The target is a VOC family protein from an Acidimicrobiia bacterium, possibly a single domain of it. The site spans several strands and their neighboring loops, and the binder is a nanobody, numbered sequentially along its chain.

Target: MPRPMHFEIPVDDANRAAAFYQQAFGWEIQQWEGAPYWLVTSGPDEEPGINGALGPRGENFMAPMFVIAVDDIEAAMKTAERAGAKIVVDKSPIPGVGWSAYFTDTEGNQMGLFQDDTSVTMD

Starting nanobody: QVQLVESGGALVQPGGSLRLSCAASGFSVRFSPMRWYRQAPGKEREWVAGMAPPRAGPSYEDSVKGRFTISRDDARNTVYLQMNSLKPEDTAVYYCNVIKEGNYWGQGTQVTVSS

The two are predicted to dock like this:
Amino acid sequence: MPRPMHFEIPVDDANRAAAFYQQAFGWEIQQWEGAPYWLVTSGPDEEPGINGALGPRGENFMAPMFVIAVDDIEAAMKTAERAGAKIVVDKSPIPGVGWSAYFTDTEGNQMGLFQDDTSVTMD
Amino acid sequence: QVQLVESGGALVQPGGSLRLSCAASGFSVRFSPMRWYRQAPGKEREWVAGMAPPRAGPSYEDSVKGRFTISRDDARNTVYLQMNSLKPEDTAVYYCNVIKEGNYWGQGTQVTVSS
Repeated sequence: MPRPMHFEIPVDDANRAAAFYQQAFGWEIQQWEGAPYWLVTSGPDEEPGINGALGPRGENFMAPMFVIAVDDIEAAMKTAERAGAKIVVDKSPIPGVGWSAYFTDTEGNQMGLFQDDTSVTMD
Repeated sequence: QVQLVESGGALVQPGGSLRLSCAASGFSVRFSPMRWYRQAPGKEREWVAGMAPPRAGPSYEDSVKGRFTISRDDARNTVYLQMNSLKPEDTAVYYCNVIKEGNYWGQGTQVTVSS
């Protein structure tokens, strides 16, 4: 069943934001090598919760969002559109990892979709 | 308990290929941030490659781009490093890493590239 599996928080100062979440909630936050984003481990896998990331604020990333895991991203995009969503980033490959897409819901919130698929290439 | 076990290190000639494996237990590699590091004699441990679904696809240190490929097999709970066009400067102990409540490391596997 489609569920949020990841959150993303837009930041203007990643060190300041990481310090806040570490101090406030004890999150483990580590910058991903070679990338302008920070991986967040919010707790151990055995406990209920989800992990996420901090990333630079931008025109298509102005507010916190969830990434919803789906089995078939094309089908999920069509279902979301029929329900009133607007696709803002079409199905895109993440090589060796899967497919992503982004939409705006009926309330104006941006959300992500992710389909796990280790066979994905840039082609 | 989180454990990582590297294997596949060997002696190979320059230009050769080798595939390293990192067998994981105590967690699923599927959505875990996984990295490969290496440490040459007398040098600091350096990052080589990594991936962190869903956000981050494979990324690589500049000197190995185009030659090394990180991948995973969720059914075997294993991460791989395919190393092609090996050079003497790739000689190192290669370590697998996962980011959880902290960093977890394997014991390392020796790769030696020599004539």

Initially, CDR1 and CDR2 sit against target residues including W32, Y37 and F114, while CDR3 reaches the target loop around P44. All structures and shifts in binding described here are computed, and none has been checked experimentally.

## Variant 1: F31→I/P54→E

In CDR1, F31 touches target M5, F114 and D116; in CDR2, P54 touches target M5, H6 and F114. The double substitution ranks lower than the start. It yields no reliable pose, so contacts cannot explain the result, and neither change can be singled out.

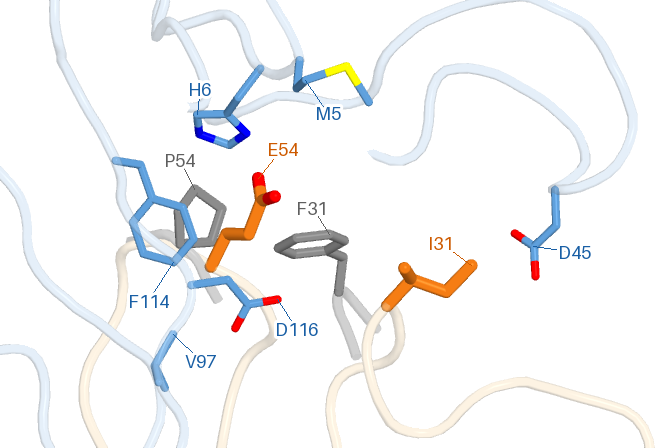
F31→I/P54→E near target M5, H6, F114 and D116, with old side chains gray, new ones orange and target residues blue. Dashes in these pictures mark polar contacts in a single prediction; only those that persist from model to model count as bonds in the text.

## Variant 2: E101→Q

E101 in CDR3 rests on target P44. Glutamine ranks about level and is not kept. It touches target G43 and P44, while binder R35 gains a salt bridge to target E33 and binder G102 a backbone hydrogen bond to target E28. Removing this charge apparently achieves little alone.

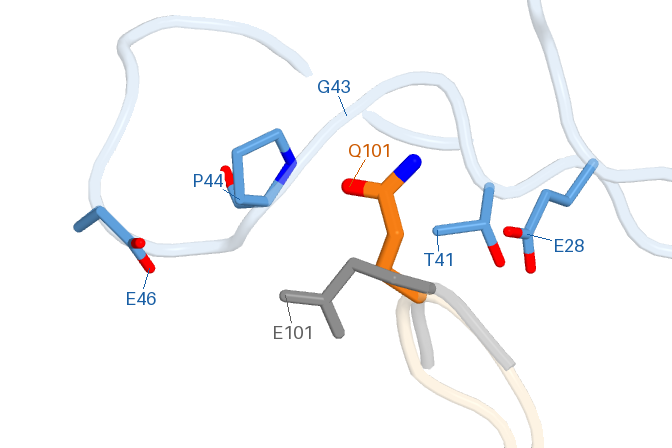
E101→Q beside target E28, G43 and P44.

## Variant 3: A56→F

A56 in CDR2 lies against target W32 and Y37. Phenylalanine makes a poorer predicted binder. The complex cannot be modelled confidently, though a large ring may simply lack room beside those aromatics.

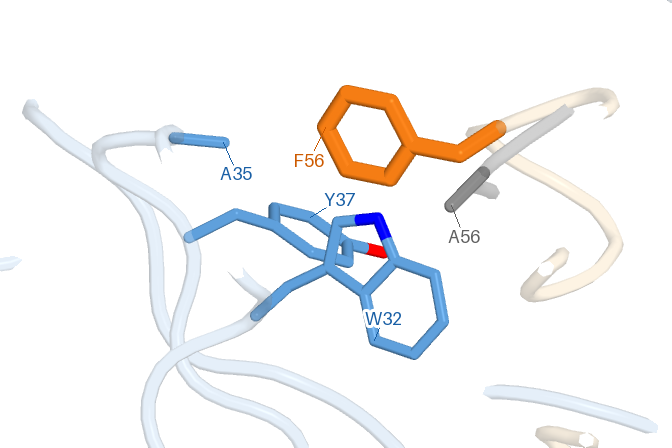
A56→F with target W32, A35 and Y37.

## Variant 4: P58→I/E101→F

P58 in CDR2 contacts target P95, and E101 in CDR3 contacts target P44. Together the substitutions are expected to enhance affinity, and this design becomes the incumbent, the base for further changes.

I58 now meets target G96 and V97, and F101 lies along target T41 through P44. Binder M51 and P53 pick up target V97 and F114, respectively, although some contacts go, including binder K100's backbone hydrogen bond to target T41. Better nonpolar coverage of the loops probably helps, but the credit cannot be divided.

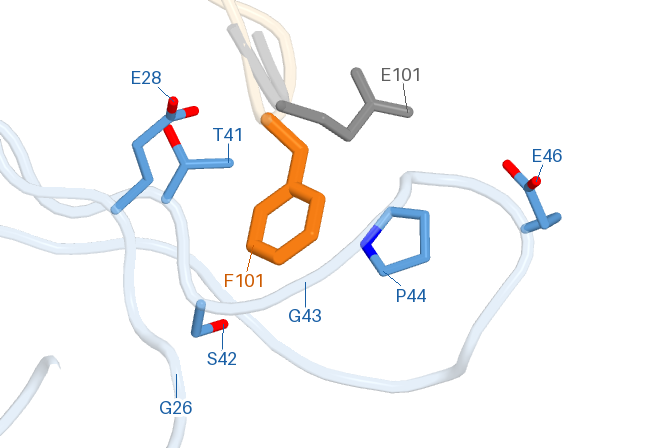
E101→F alongside target T41, S42, G43 and P44.

## Variant 5: G102→L

The backbone of CDR3's G102 hydrogen-bonds to target E28. Leucine ranks far lower than the incumbent. It loses that bond and finds no lasting partner, although binder K100 regains its bond to target T41. Glycine may permit a backbone shape that leucine resists.

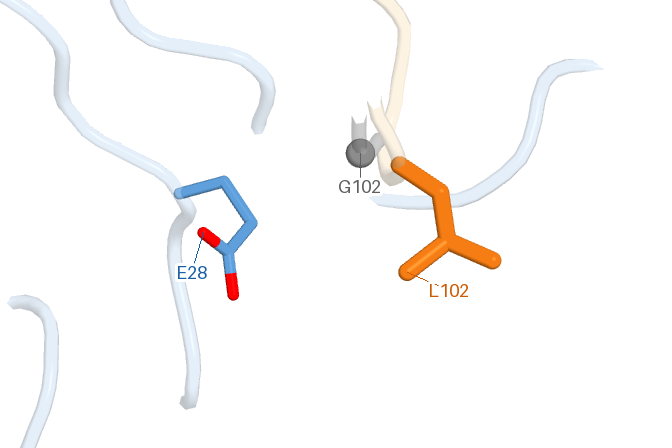
G102→L near target E28.

## Variant 6: F101→D

The binder's F101 ring covers target T41 through P44. Aspartate is computed to be strongly unfavorable. No dependable pose emerges, but losing the ring and placing an acid near target E28 and D45 are plausible costs.

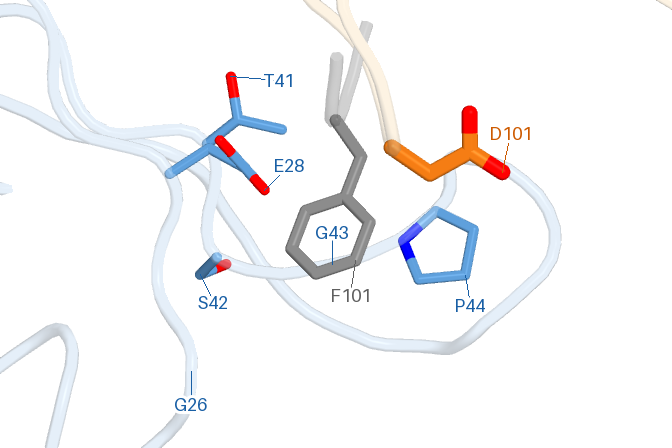
F101→D with target E28 and T41 through P44.

## Variant 7: R55→T

R55 in CDR2 forms a salt bridge with target E8, touches target Y37 and hydrogen-bonds to target Y102. Threonine is probably a poorer predicted binder. It hydrogen-bonds to target E8 and Y37, while binder P53 loses target F114. A short neutral group may not make up for the charge pair.

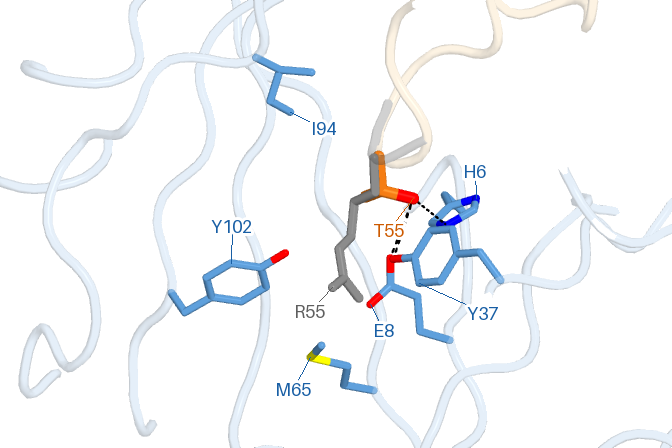
R55→T among target E8, Y37 and Y102.

## Variant 8: A52→S/G102→Q

A52 in CDR2 touches target W32, and binder G102 bonds to target E28. This pair ranks lower. Serine keeps the tryptophan contact, whereas glutamine holds on to nothing. That suggests position 102 is responsible, without clearing the serine.

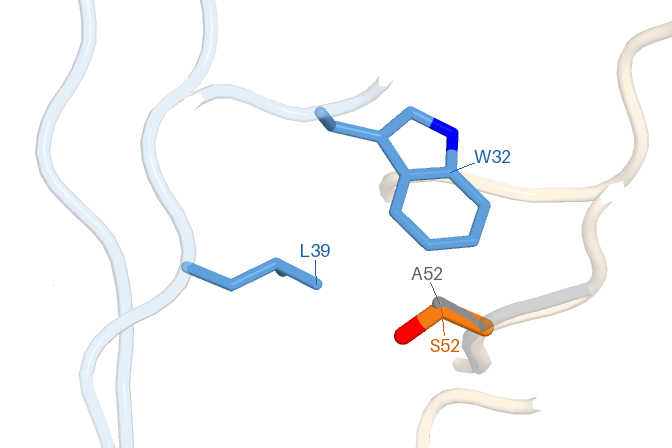
A52→S next to target W32 and L39.

## Variant 9: R30→G/F101→D

R30 in CDR1 makes a salt bridge to target D116, while binder F101 lies along target T41 through P44. Replacing both is expected to reduce affinity sharply. There is no trustworthy pose to inspect, and since F101→D alone is already very unfavorable, the arginine's contribution stays unknown.

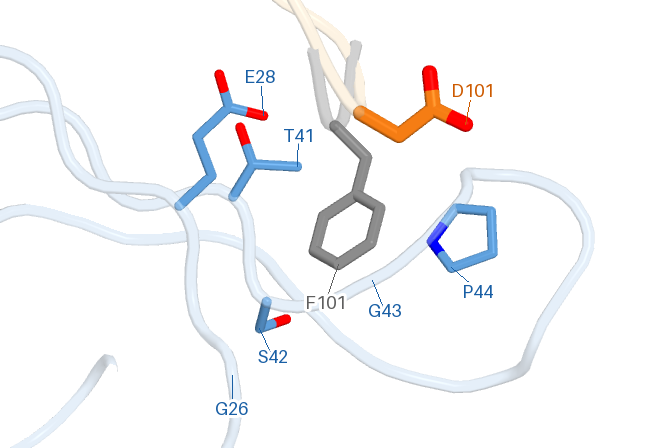
F101→D facing target T41, S42, G43 and P44.

## Variant 10: G102→V

Valine puts a branched side chain where binder G102 bonds to target E28. The result is a poorer predicted binder. V102 has no stable target contact, and binder M51 loses target V97. As with leucine, restricted backbone freedom is a likely cause.

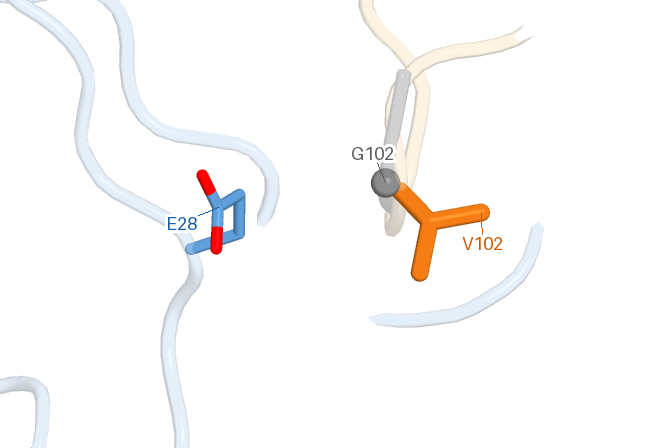
G102→V beside target E28.

## Variant 11: K100→R/G102→D

In CDR3, K100 pairs with target D45 and G102 with target E28. The combination is computed to be unfavorable. Arginine preserves the salt bridge, but aspartate gives up the backbone bond without replacing it, making it the likelier culprit.

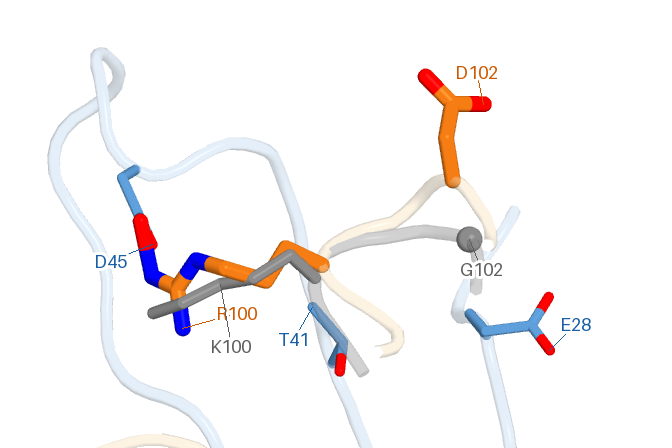
K100→R/G102→D with target E28, T41 and D45.

## Variant 12: G57→S

G57 in CDR2 only grazes target W32, I94 and V97. With serine, the design ranks far lower. New hydrogen bonds appear, including one from the S57 backbone to target W32, but binder F31, M51 and P53 lose target D116, V97 and F114, respectively. Even a small side chain here may shift the surrounding packing.

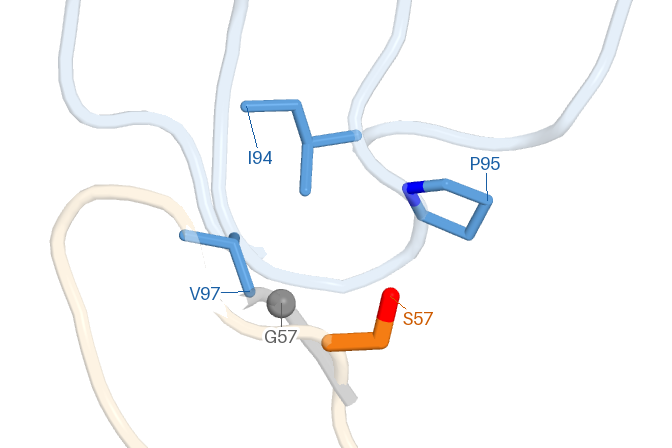
G57→S near target I94, P95 and V97.

## Variant 13: I99→L

I99 in CDR3 leans on target Q30. Leucine leaves predicted affinity essentially unchanged, so the incumbent stays. It keeps that contact and also reaches target L39, suggesting that either aliphatic shape fits.

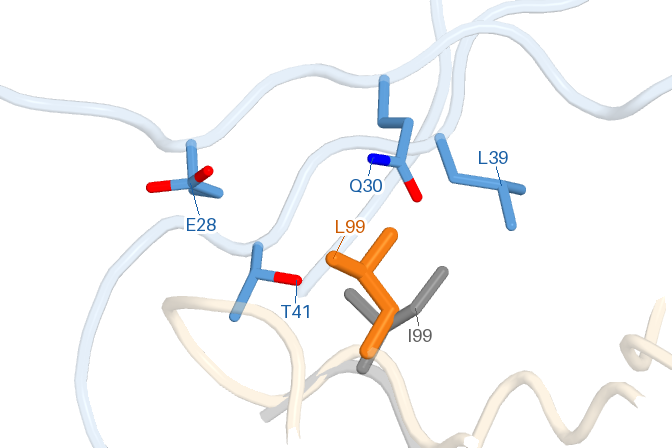
I99→L by target Q30 and L39.

## Variant 14: S59→F/N103→Y

S59 in CDR2 hydrogen-bonds to target W32, and N103 in CDR3 brushes target Q30. The aromatic pair makes a much poorer predicted binder. F59 contacts target W32 and A35, while Y103 touches and hydrogen-bonds to target Q30. Losing the serine's hydrogen bond may outweigh these gains, though either ring could be at fault.

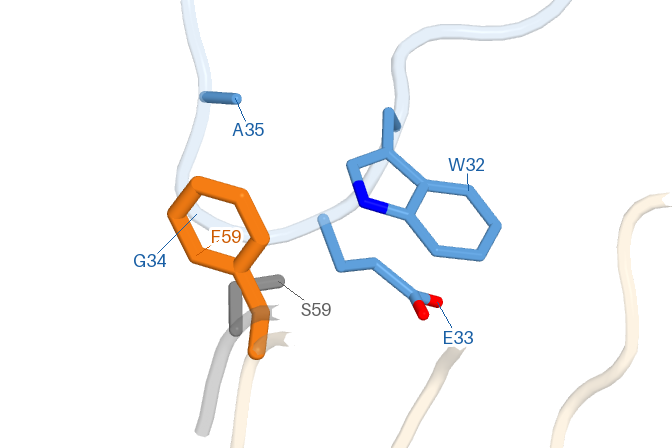
S59→F against target W32 through A35.

## Variant 15: G102→W

The largest side chain replaces binder G102, the backbone partner of target E28. It ranks lower. Tryptophan loses the bond and merely skims target P44. Chemically diverse replacements all drop this bond, which points to a need for glycine itself.

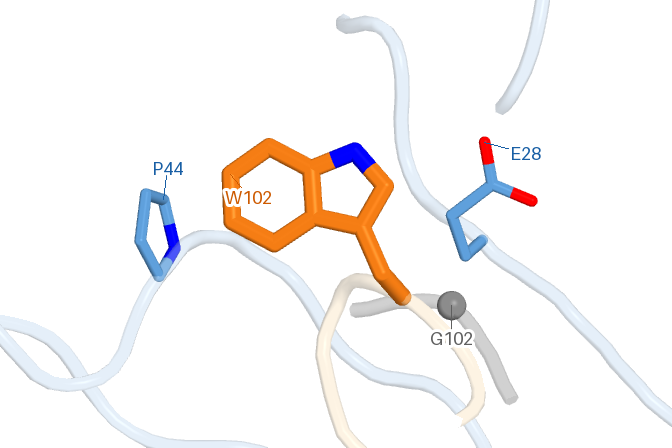
G102→W with target E28 and P44.

## Variant 16: S59→T

Threonine adds a methyl group to binder S59, which hydrogen-bonds to target W32. The substitution is computed to be favorable and joins the incumbent. T59 keeps that bond, adds one to the backbone of target E33 and touches target G34; binder P33 and I99 also settle against target W32. The methyl probably adds packing while orienting the hydroxyl.

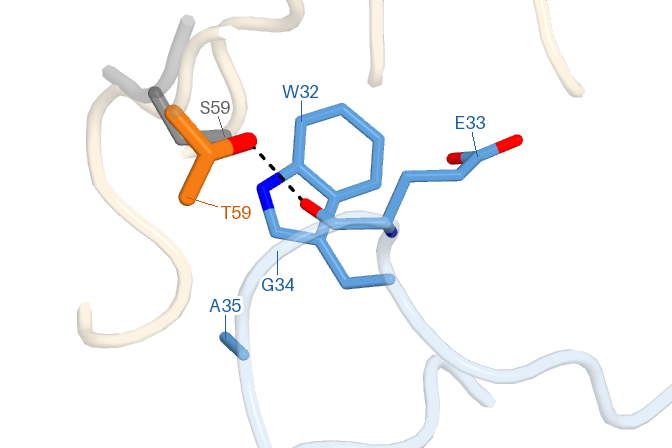
S59→T beside target W32, E33 and G34.

## Variant 17: R35→K/G57→L

R35 in CDR1 hydrogen-bonds to target Q30, touches target W32 and pairs with target E33; binder G57 makes only glancing contact. These substitutions are expected to reduce affinity greatly. Lysine retains the arginine's interactions, and L57 meets target W32 and Y37. However, binder A56 and I99 lose target W32, and binder P53 loses target F114. Given the serine result, crowding at 57 seems the likelier cause.

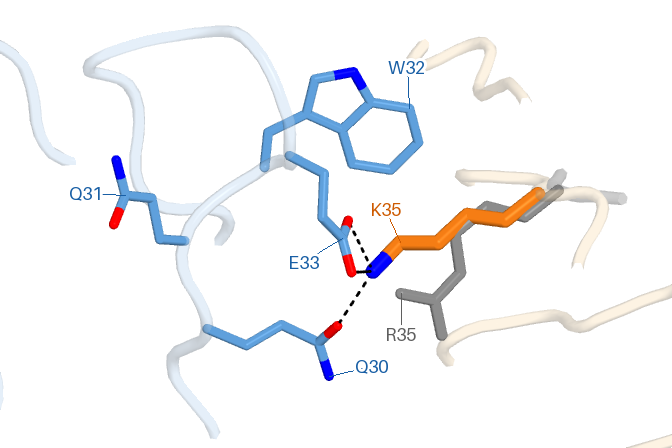
R35→K with target Q30, W32 and E33.

## Variant 18: A52→V

The methyl of binder A52 sits on target W32. Valine ranks far lower. It reaches target L39 as well, while binder T59 loses target G34. These modest changes hardly explain the size of the drop, though the space may be too tight for branching.

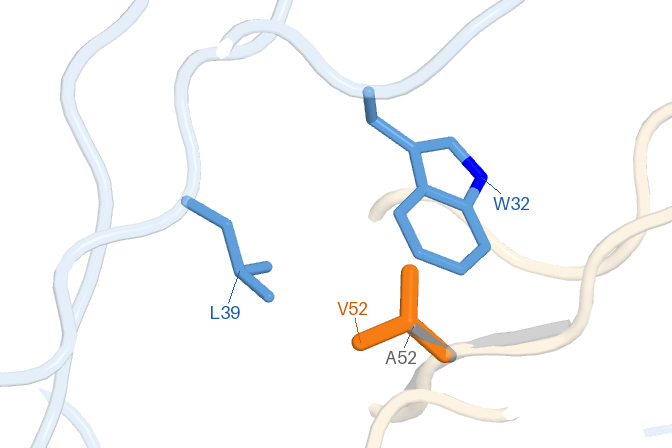
A52→V near target W32 and L39.

## Variant 19: P54→L

In the incumbent, P54 of CDR2 contacts target H6 and F114. Leucine gives a better predicted binder and is kept. It holds those contacts and extends to target V67, although binder M51 loses target V97. The longer nonpolar side chain probably fills this patch on the strands more fully.

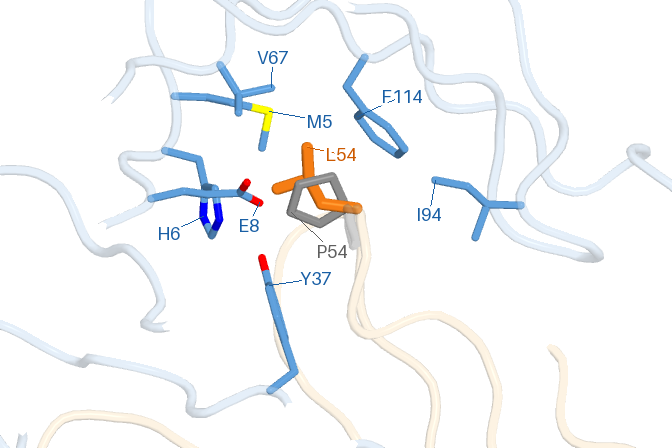
P54→L among target H6, V67 and F114.

## What this target wants

The best design overall carries P54→L/P58→I/S59→T/E101→F. It ranks far higher than the start, with a confidently predicted interface.

Final nanobody: QVQLVESGGALVQPGGSLRLSCAASGFSVRFSPMRWYRQAPGKEREWVAGMAPLRAGITYEDSVKGRFTISRDDARNTVYLQMNSLKPEDTAVYYCNVIKFGNYWGQGTQVTVSS

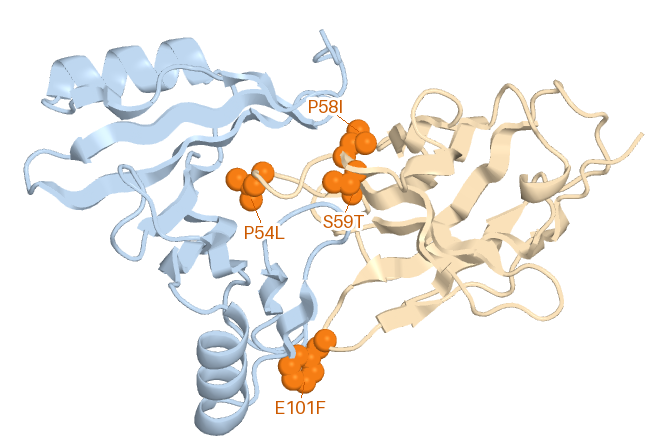
The final complex, with the target pale blue, the binder pale orange and side chains changed from the start as orange spheres.

The predictions favor nonpolar side chains at particular binder positions: leucine at 54 against target H6, V67 and F114, isoleucine at 58 on target G96 and V97, and phenylalanine at 101 along target T41 through P44. The gain from the last two is seen only jointly. At binder position 59 they favor threonine, a small hydrogen-bonding group beside target E33 and G34.

Around these, the modelled interface matches the target's acids with basic residues. Binder R30 and R72 pair with target D116, while binder R35, R55 and K100 pair with target E33, E8 and D45, respectively. Of these, only R55 is changed alone, and it is probably worth keeping.

The predictions also favor leaving the binder's small residues small: alanine at 52 and 56 against target W32, and glycine at 57 and 102. They argue against added bulk at those positions, even when it creates new contacts, and against aspartate at 101.